# Nanobody substitutions against a Flavobacteriaceae arsenate reductase

The surface this nanobody covers on arsenate reductase from Flavobacteriaceae takes in part of a helix, two neighbouring strands and the loops around them, with a mix of acidic, polar and hydrophobic side chains. All structures and binding effects described here are computed, and none has been measured.

Target sequence: MKKTYHLSSCDTCKRILNSWPLSEDHILQDIKKEPLTPDQLEELFEMSGSYKALINGRARLFKEKGLTAKTIDEDQAKALLLEHYTFLKRPVTILGNQLFIGNGKKEVAAVAEALAQ

Starting nanobody: QVQLQESGGGLVQAGDSLRLSCTTSGSDFSRLILGWFRQAPGEEREFGASILTSGRTDYADSVKGRFTISRDNAKNTVYLQMNSLKAEDTAVYYCAAAFRGGSNFLSPDTYWGQGTQVTVSS

Predicted complex (target, then binder):
Amino acid sequence: MKKTYHLSSCDTCKRILNSWPLSEDHILQDIKKEPLTPDQLEELFEMSGSYKALINGRARLFKEKGLTAKTIDEDQAKALLLEHYTFLKRPVTILGNQLFIGNGKKEVAAVAEALAQ
Amino acid sequence: QVQLQESGGGLVQAGDSLRLSCTTSGSDFSRLILGWFRQAPGEEREFGASILTSGRTDYADSVKGRFTISRDNAKNTVYLQMNSLKAEDTAVYYCAAAFRGGSNFLSPDTYWGQGTQVTVSS
Repeated sequence: MKKTYHLSSCDTCKRILNSWPLSEDHILQDIKKEPLTPDQLEELFEMSGSYKALINGRARLFKEKGLTAKTIDEDQAKALLLEHYTFLKRPVTILGNQLFIGNGKKEVAAVAEALAQ
Repeated sequence: QVQLQESGGGLVQAGDSLRLSCTTSGSDFSRLILGWFRQAPGEEREFGASILTSGRTDYADSVKGRFTISRDNAKNTVYLQMNSLKAEDTAVYYCAAAFRGGSNFLSPDTYWGQGTQVTVSS
């Protein structure tokens, strides 16, 4: 499966996706329009091994909840990821069994390399 | 630290089968994502197969249906069963391991074995 979870209103996501050689069969899911389902989150967890690995630590709702990405446990991370799309790091890309998380330069380059295979 | 040791390579004829093994040490095998890559002379190392901690498998199109990856957590071993071998399968086969948490083998944190040669004569 070739799939990317992204946010179409995010300029960083748009630049990244435009930089990748995406094929026509690559599935794009806008997480604001189609939030993660429990089944989709469990698929991500199977590959990541951690719900916290998927957490966007810059999510504004952390302040309102009195939480930080560093202080939450795995159960809390799972609940937050299903509560609001802003808690998910983006982009998140699945290529077969490989998972790529976030917008770091090395991660973005790794996706481009894997897509070119 | 994770150490990987491949075995089971050799010279075989086209149409034969061969089973590769990769034994791990130095860490909890059950937390590892495992894969097999191969490198033909003068080529880039390419993905062959992978297996998640859950047992979910993935294969390159060139080997799908002929190769089977499996794992035995009790023996800390990952296997590659290679059937219907072709001359094009001639390569050094590398075992790869990574921990969960952004599971891909392109990270610098990936552990690699030294490789085992598979030669398929026509």

Numbering runs sequentially along each chain, without an antibody numbering scheme. Substitutions are always in the nanobody, and each round is compared with the baseline, the best design so far. The starting nanobody has no reliable predicted placement on the target, so its contacts are unknown.

## Round 1: S54L+D58L

Two polar CDR2 residues, S54 and D58, become leucines. The pair is predicted to diminish binding, and the pose stays uncertain. Leucine adds hydrophobic surface at the cost of side-chain hydrogen bonding, but no contacts show whether that matters here.

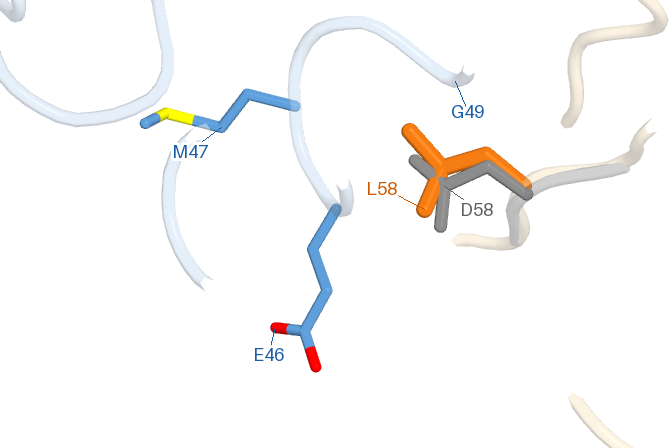
D58L near target E46, M47 and G49, with the old binder laid onto the new pose; in close-ups the old side chain is gray, the new one orange and target residues blue. Dashes in these pictures mark polar contacts in a single prediction; only those that persist from model to model count as bonds in the text.

## Round 2: L52P+S103N+L106R

Proline replaces L52 in CDR2, while CDR3 gains an amide at 103 and a positive charge at 106. Together they are predicted to destabilize the complex. No dependable pose emerges; proline may constrain CDR2 unfavorably, though its effect is not isolated.

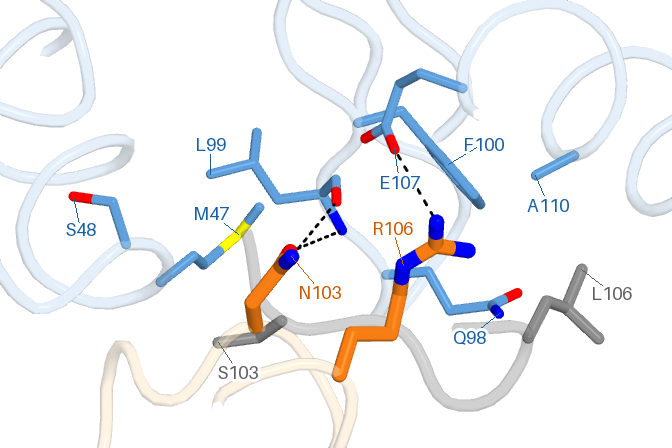
S103N and L106R with target M47, S48, Q98, L99, F100, E107 and A110.

## Round 3: D58T+S103F

CDR2 gives up the charge of D58, and the small S103 in CDR3 becomes aromatic. Binding is predicted to diminish. With the placement still unresolved, neither the lost charge nor the added bulk can be singled out.

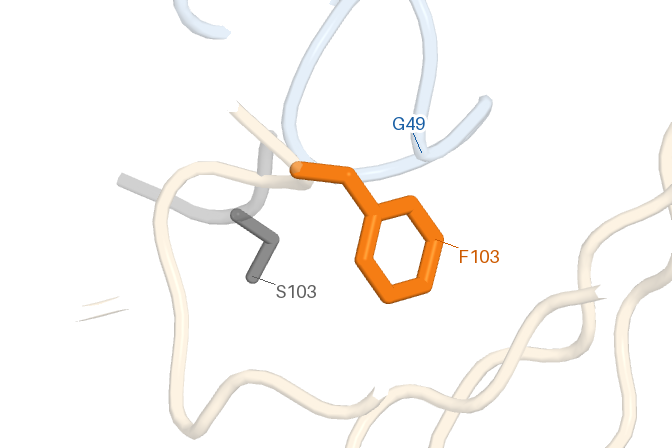
S103F near target G49, with the old binder laid onto the new pose.

## Round 4: D58L+N104L

Leucine returns at 58, this time with another in place of N104 in CDR3. This combination is predicted to destabilize the complex and yields no trustworthy pose. Every variant lacking D58 has fared worse, although each carries a second change.

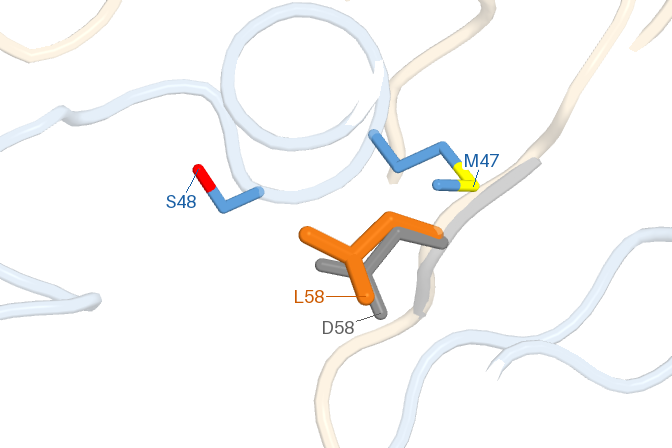
D58L near target M47 and S48, with the old binder laid onto the new pose.

## Round 5: S103A+N104Y

In CDR3, S103 loses its hydroxyl and N104 exchanges its amide for a phenol ring. The prediction is diminished binding. The original polar groups may be useful, but there is no settled interface in which to check.

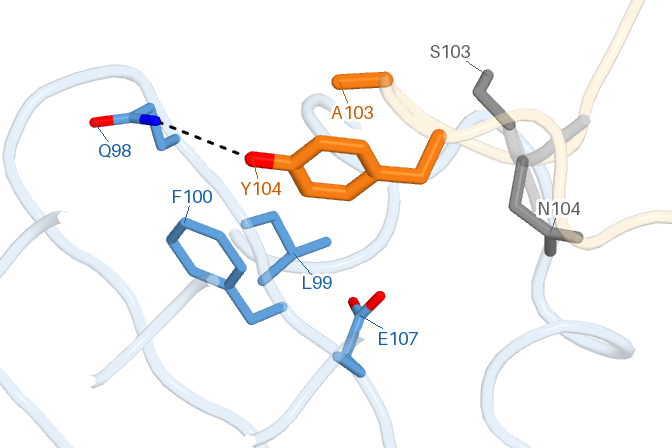
N104Y and S103A near target Q98, L99, F100 and E107, with the old binder laid onto the new pose.

## Round 6: R56H+R100K

R56 in CDR2 becomes the shorter, mostly neutral histidine, and R100 in CDR3 becomes lysine. Replacing both arginines is predicted to destabilize the complex. The pose remains unclear, so a role for arginine's reach and hydrogen bonding is only a possibility.

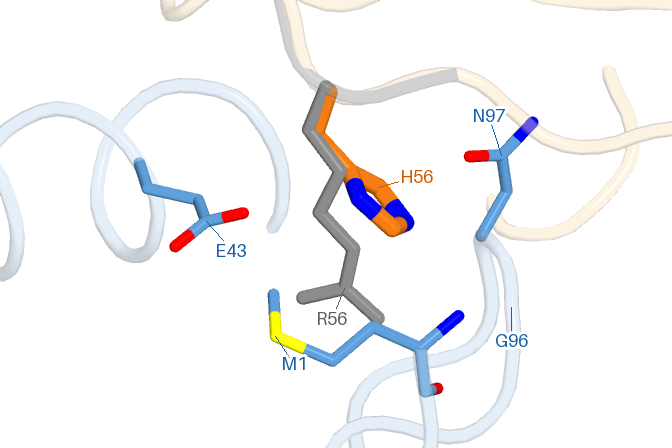
R56H near target M1, E43, G96 and N97, with the old binder laid onto the new pose.

## Round 7: S50N+R56K+S103I

CDR2 takes a larger polar group at 50 and a lysine at 56, while CDR3 takes a branched hydrophobe at 103. The set is predicted to diminish binding, again without a firm placement. Keeping the positive charge at 56 is not enough in this combination.

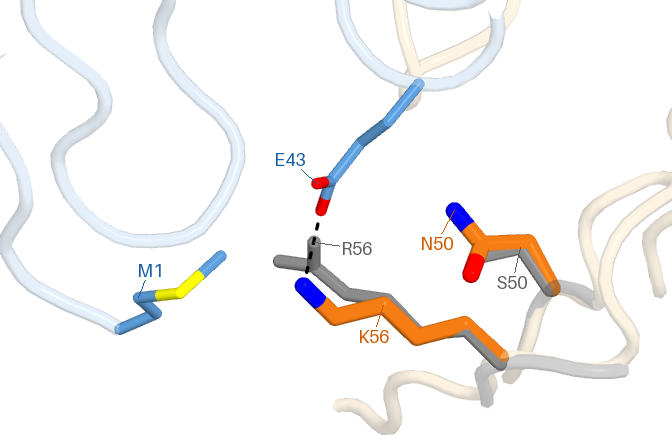
R56K and S50N near target M1 and E43, with the old binder laid onto the new pose.

## Round 8: L52H+G101N+S103M

L52 in CDR2 becomes histidine, and the small CDR3 residues G101 and S103 both grow. A destabilized complex is predicted. Losing glycine could restrict the loop, but no reliable contacts support that explanation.

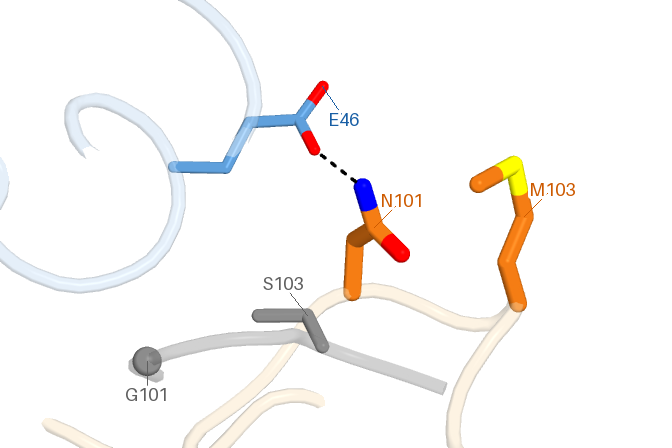
S103M and G101N near target E46, with the old binder laid onto the new pose.

## Round 9: G102I+S103V

Branched hydrophobic residues replace G102 and S103 in CDR3. They are predicted to diminish binding, and the nanobody still finds no definite position. Both limit backbone freedom, which this loop may need. The baseline remains the starting sequence.

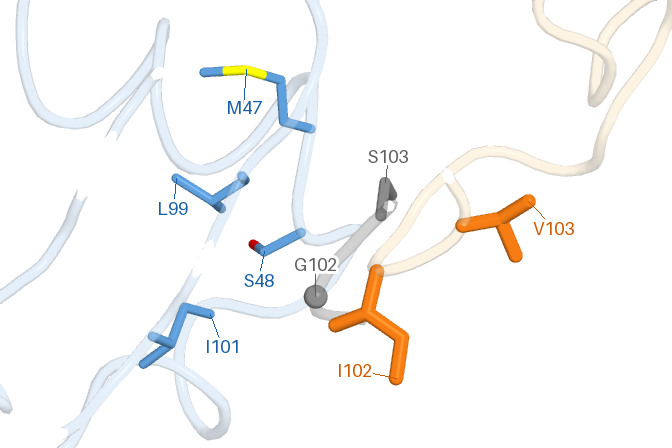
S103V and G102I with target M47, S48, L99 and I101.

## Round 10: T57S+L106D

T57 in CDR2 loses a methyl group, and the hydrophobic L106 in CDR3 becomes acidic. The pair is predicted to boost binding greatly, and both substitutions enter the baseline.

A credible pose now appears. Yet S57 only grazes target N97, and D106 has no lasting target contact, so their own contacts do not explain the gain. An indirect effect on loop shape is plausible, and neither substitution can take the credit alone.

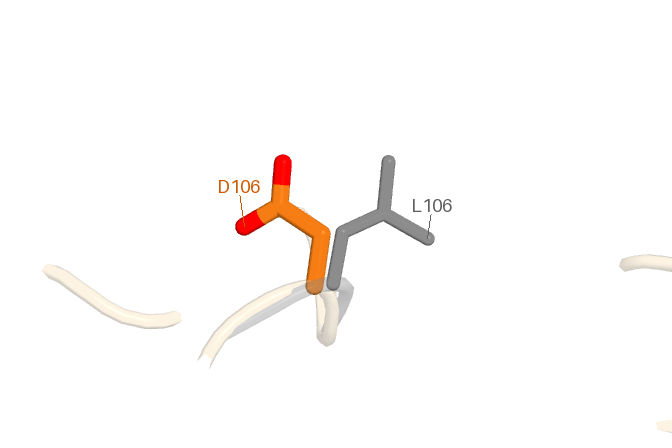
L106D, with the old binder laid onto the new pose and no target residue close enough to draw.

## Round 11: I33F+S54N

I33 in CDR1, which makes no steady contact with the target, becomes phenylalanine. S54, which hydrogen bonds to target E46, becomes asparagine. The two are predicted to destabilize the complex severely, so the baseline stands.

F33 packs against target M47, and N54 keeps the bond to E46. Nanobody G101 and G102 gain backbone hydrogen bonds with target S48 and M47, respectively. However, nanobody E44 now lies close to target E113. Repulsion between these acids may contribute, though it need not explain the whole loss.

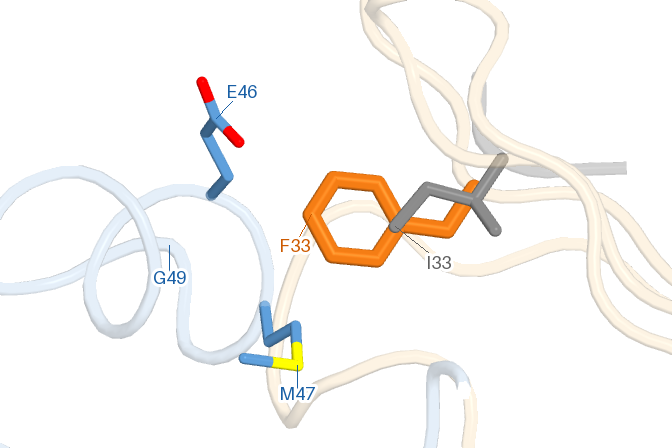
I33F with target E46, M47 and G49.

## Round 12: I51F+R56N+S103R

I51 in CDR2 lightly touches target N97, and S103 hydrogen bonds to that residue's backbone. R56 forms a salt bridge with target E43 and hydrogen bonds to N97 and the G96 backbone. Changing them to phenylalanine at 51, asparagine at 56 and arginine at 103 is predicted to diminish binding sharply.

The defined pose disappears. Asparagine cannot make the salt bridge, and the larger residues may crowd the target loop around N97. Histidine and lysine at 56 also appeared in weaker predicted binders, which fits a preference for arginine without proving it.

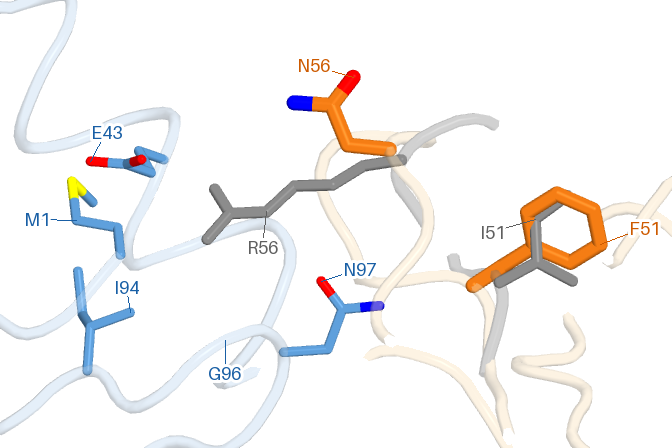
R56N and I51F near target M1, E43, I94, G96 and N97, with the variant laid onto the earlier design's pose.

## Round 13: S54N+S57N

Two CDR2 serines become asparagines: S54, the hydrogen-bond partner of target E46, and S57, at the edge of target N97. Strong destabilization of the complex is predicted. The variant cannot be placed reliably, leaving it unclear whether the larger amides disturb a contact or the loop itself.

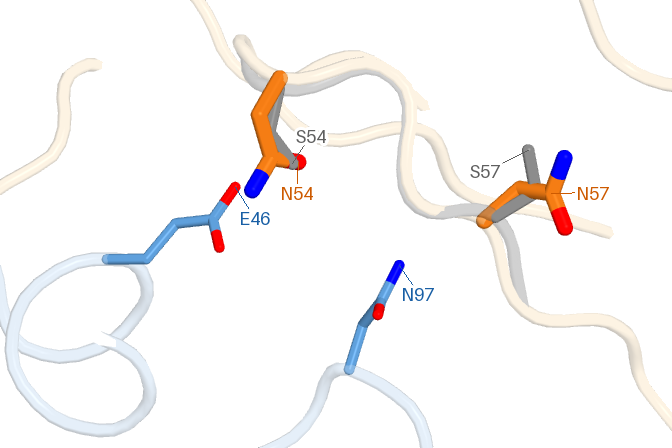
S54N and S57N near target E46 and N97, with the variant laid onto the earlier design's pose.

## Round 14: S57N+D106G

S57, which brushes target N97, again becomes asparagine, and D106, with no persistent target contact, becomes glycine. This pair is predicted to diminish binding by a wide margin, and the pose is lost. Such marginal contacts offer no direct explanation, though glycine might loosen a CDR3 shape that aspartate supports.

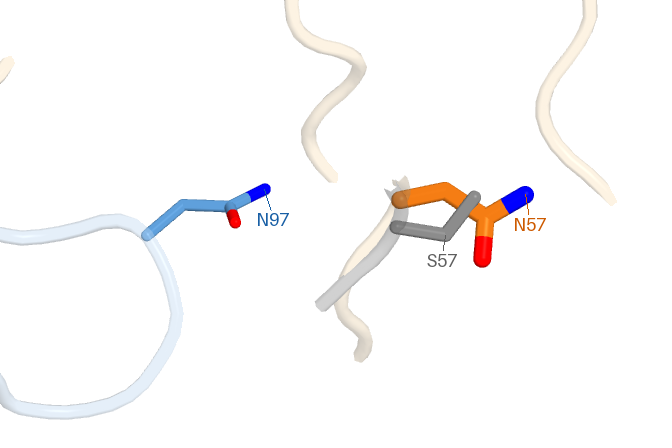
S57N with target N97.

## Round 15: I33F+S54N+S57N

Substitutions from rounds 11 and 13 are combined. In the baseline, I33 has no steady target contact, S54 hydrogen bonds to target E46, and S57 skims target N97. The trio is predicted to stabilize the complex and becomes the baseline, retaining D106.

F33 now packs against target E46, and nanobody R100 gains a salt bridge with the same glutamate. N54 only grazes E46, while N57 stays in light contact with N97. The ring may help arrange E46 and R100, making up for the lost hydrogen bond at 54.

These substitutions depend on one another. Omitting S57N, as in round 11, or I33F, as in round 13, gives far weaker predicted binding. The slight contact made by N57 does not explain its importance, and the contribution of S54N is never isolated.

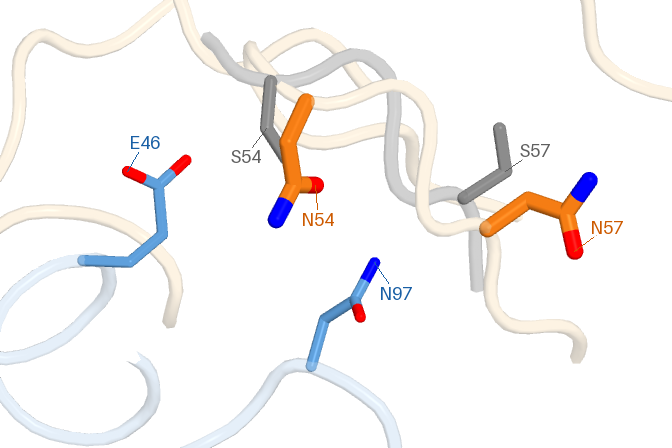
S54N and S57N with target E46 and N97.

## Round 16: L52S+R100K

L52, which packs against target N97, shrinks to serine. R100, which lies against target F45, E46 and G49 and forms the salt bridge with E46, becomes lysine. The complex is predicted to be greatly destabilized.

No clear pose survives. Serine offers less packing surface, and lysine keeps the charge but lacks arginine's flat guanidinium group. Either loss could matter, consistent with rounds 2, 6 and 8.

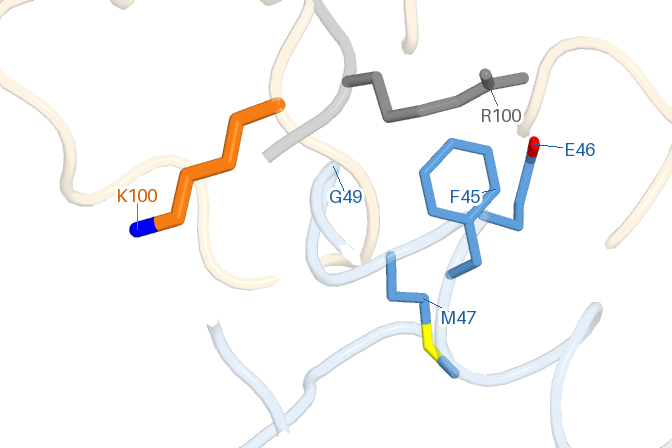
R100K near target F45, E46, M47 and G49, with the variant laid onto the earlier design's pose.

## Round 17: N54G+G102A

N54, in light contact with target E46, becomes glycine, and G102, just touching target M47, becomes alanine. These small changes are predicted to diminish binding steeply, and the placement becomes uncertain. The old contacts seem too slight to account for this, so altered backbone preferences are a possible cause. Isoleucine at 102 also accompanied a loss.

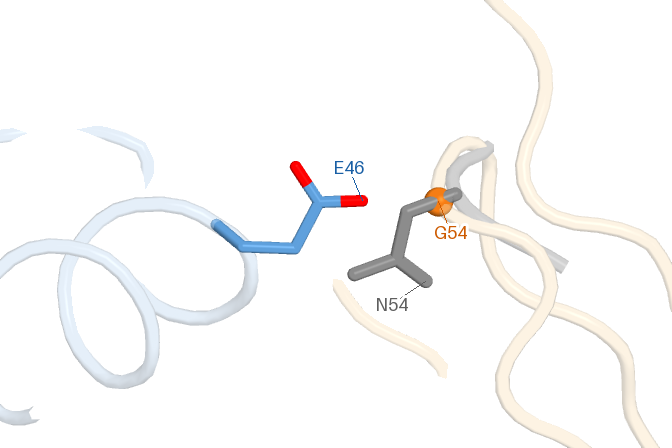
N54G near target E46, with the variant laid onto the earlier design's pose.

## The best design and what the target favors

The best design comes from round 15 and differs from the start by I33F+S54N+T57N+L106D. It is predicted to bind far better than the starting nanobody, with moderate confidence in the modelled interface.

Final nanobody: QVQLQESGGGLVQAGDSLRLSCTTSGSDFSRLFLGWFRQAPGEEREFGASILTNGRNDYADSVKGRFTISRDNAKNTVYLQMNSLKAEDTAVYYCAAAFRGGSNFDSPDTYWGQGTQVTVSS

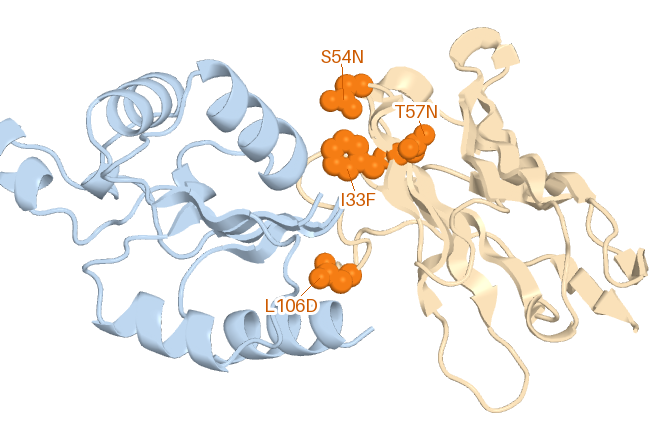
The whole final complex, with the target pale blue, the binder pale orange and side chains that differ from the start as orange spheres.

On the target's helix, the predictions favor arginines facing the acids: nanobody R56 with E43, and R100 with E46. Target E46 also receives aromatic packing from F33 and hydrogen bonds from T53. Nanobody G101 pairs its backbone with that of target M47, and glycine appears to suit both 101 and 102.

Around target G96 to L99, the predictions favor mostly small or medium polar side chains. Nanobody S50, R56, D58 and S103 hydrogen bond to N97, while the hydrophobic L52 packs against it. N104 rests on target Q98 and bonds to the L99 backbone.

The predictions also favor keeping F33, N54 and N57 together, and retaining D106 despite its lack of steady contact. They argue against replacing the arginines, even with lysine, making 58, 103 or 104 hydrophobic, enlarging the CDR3 glycines, and possibly bringing acids close to target E113. Every round changes several residues, so these preferences are inferences from combinations.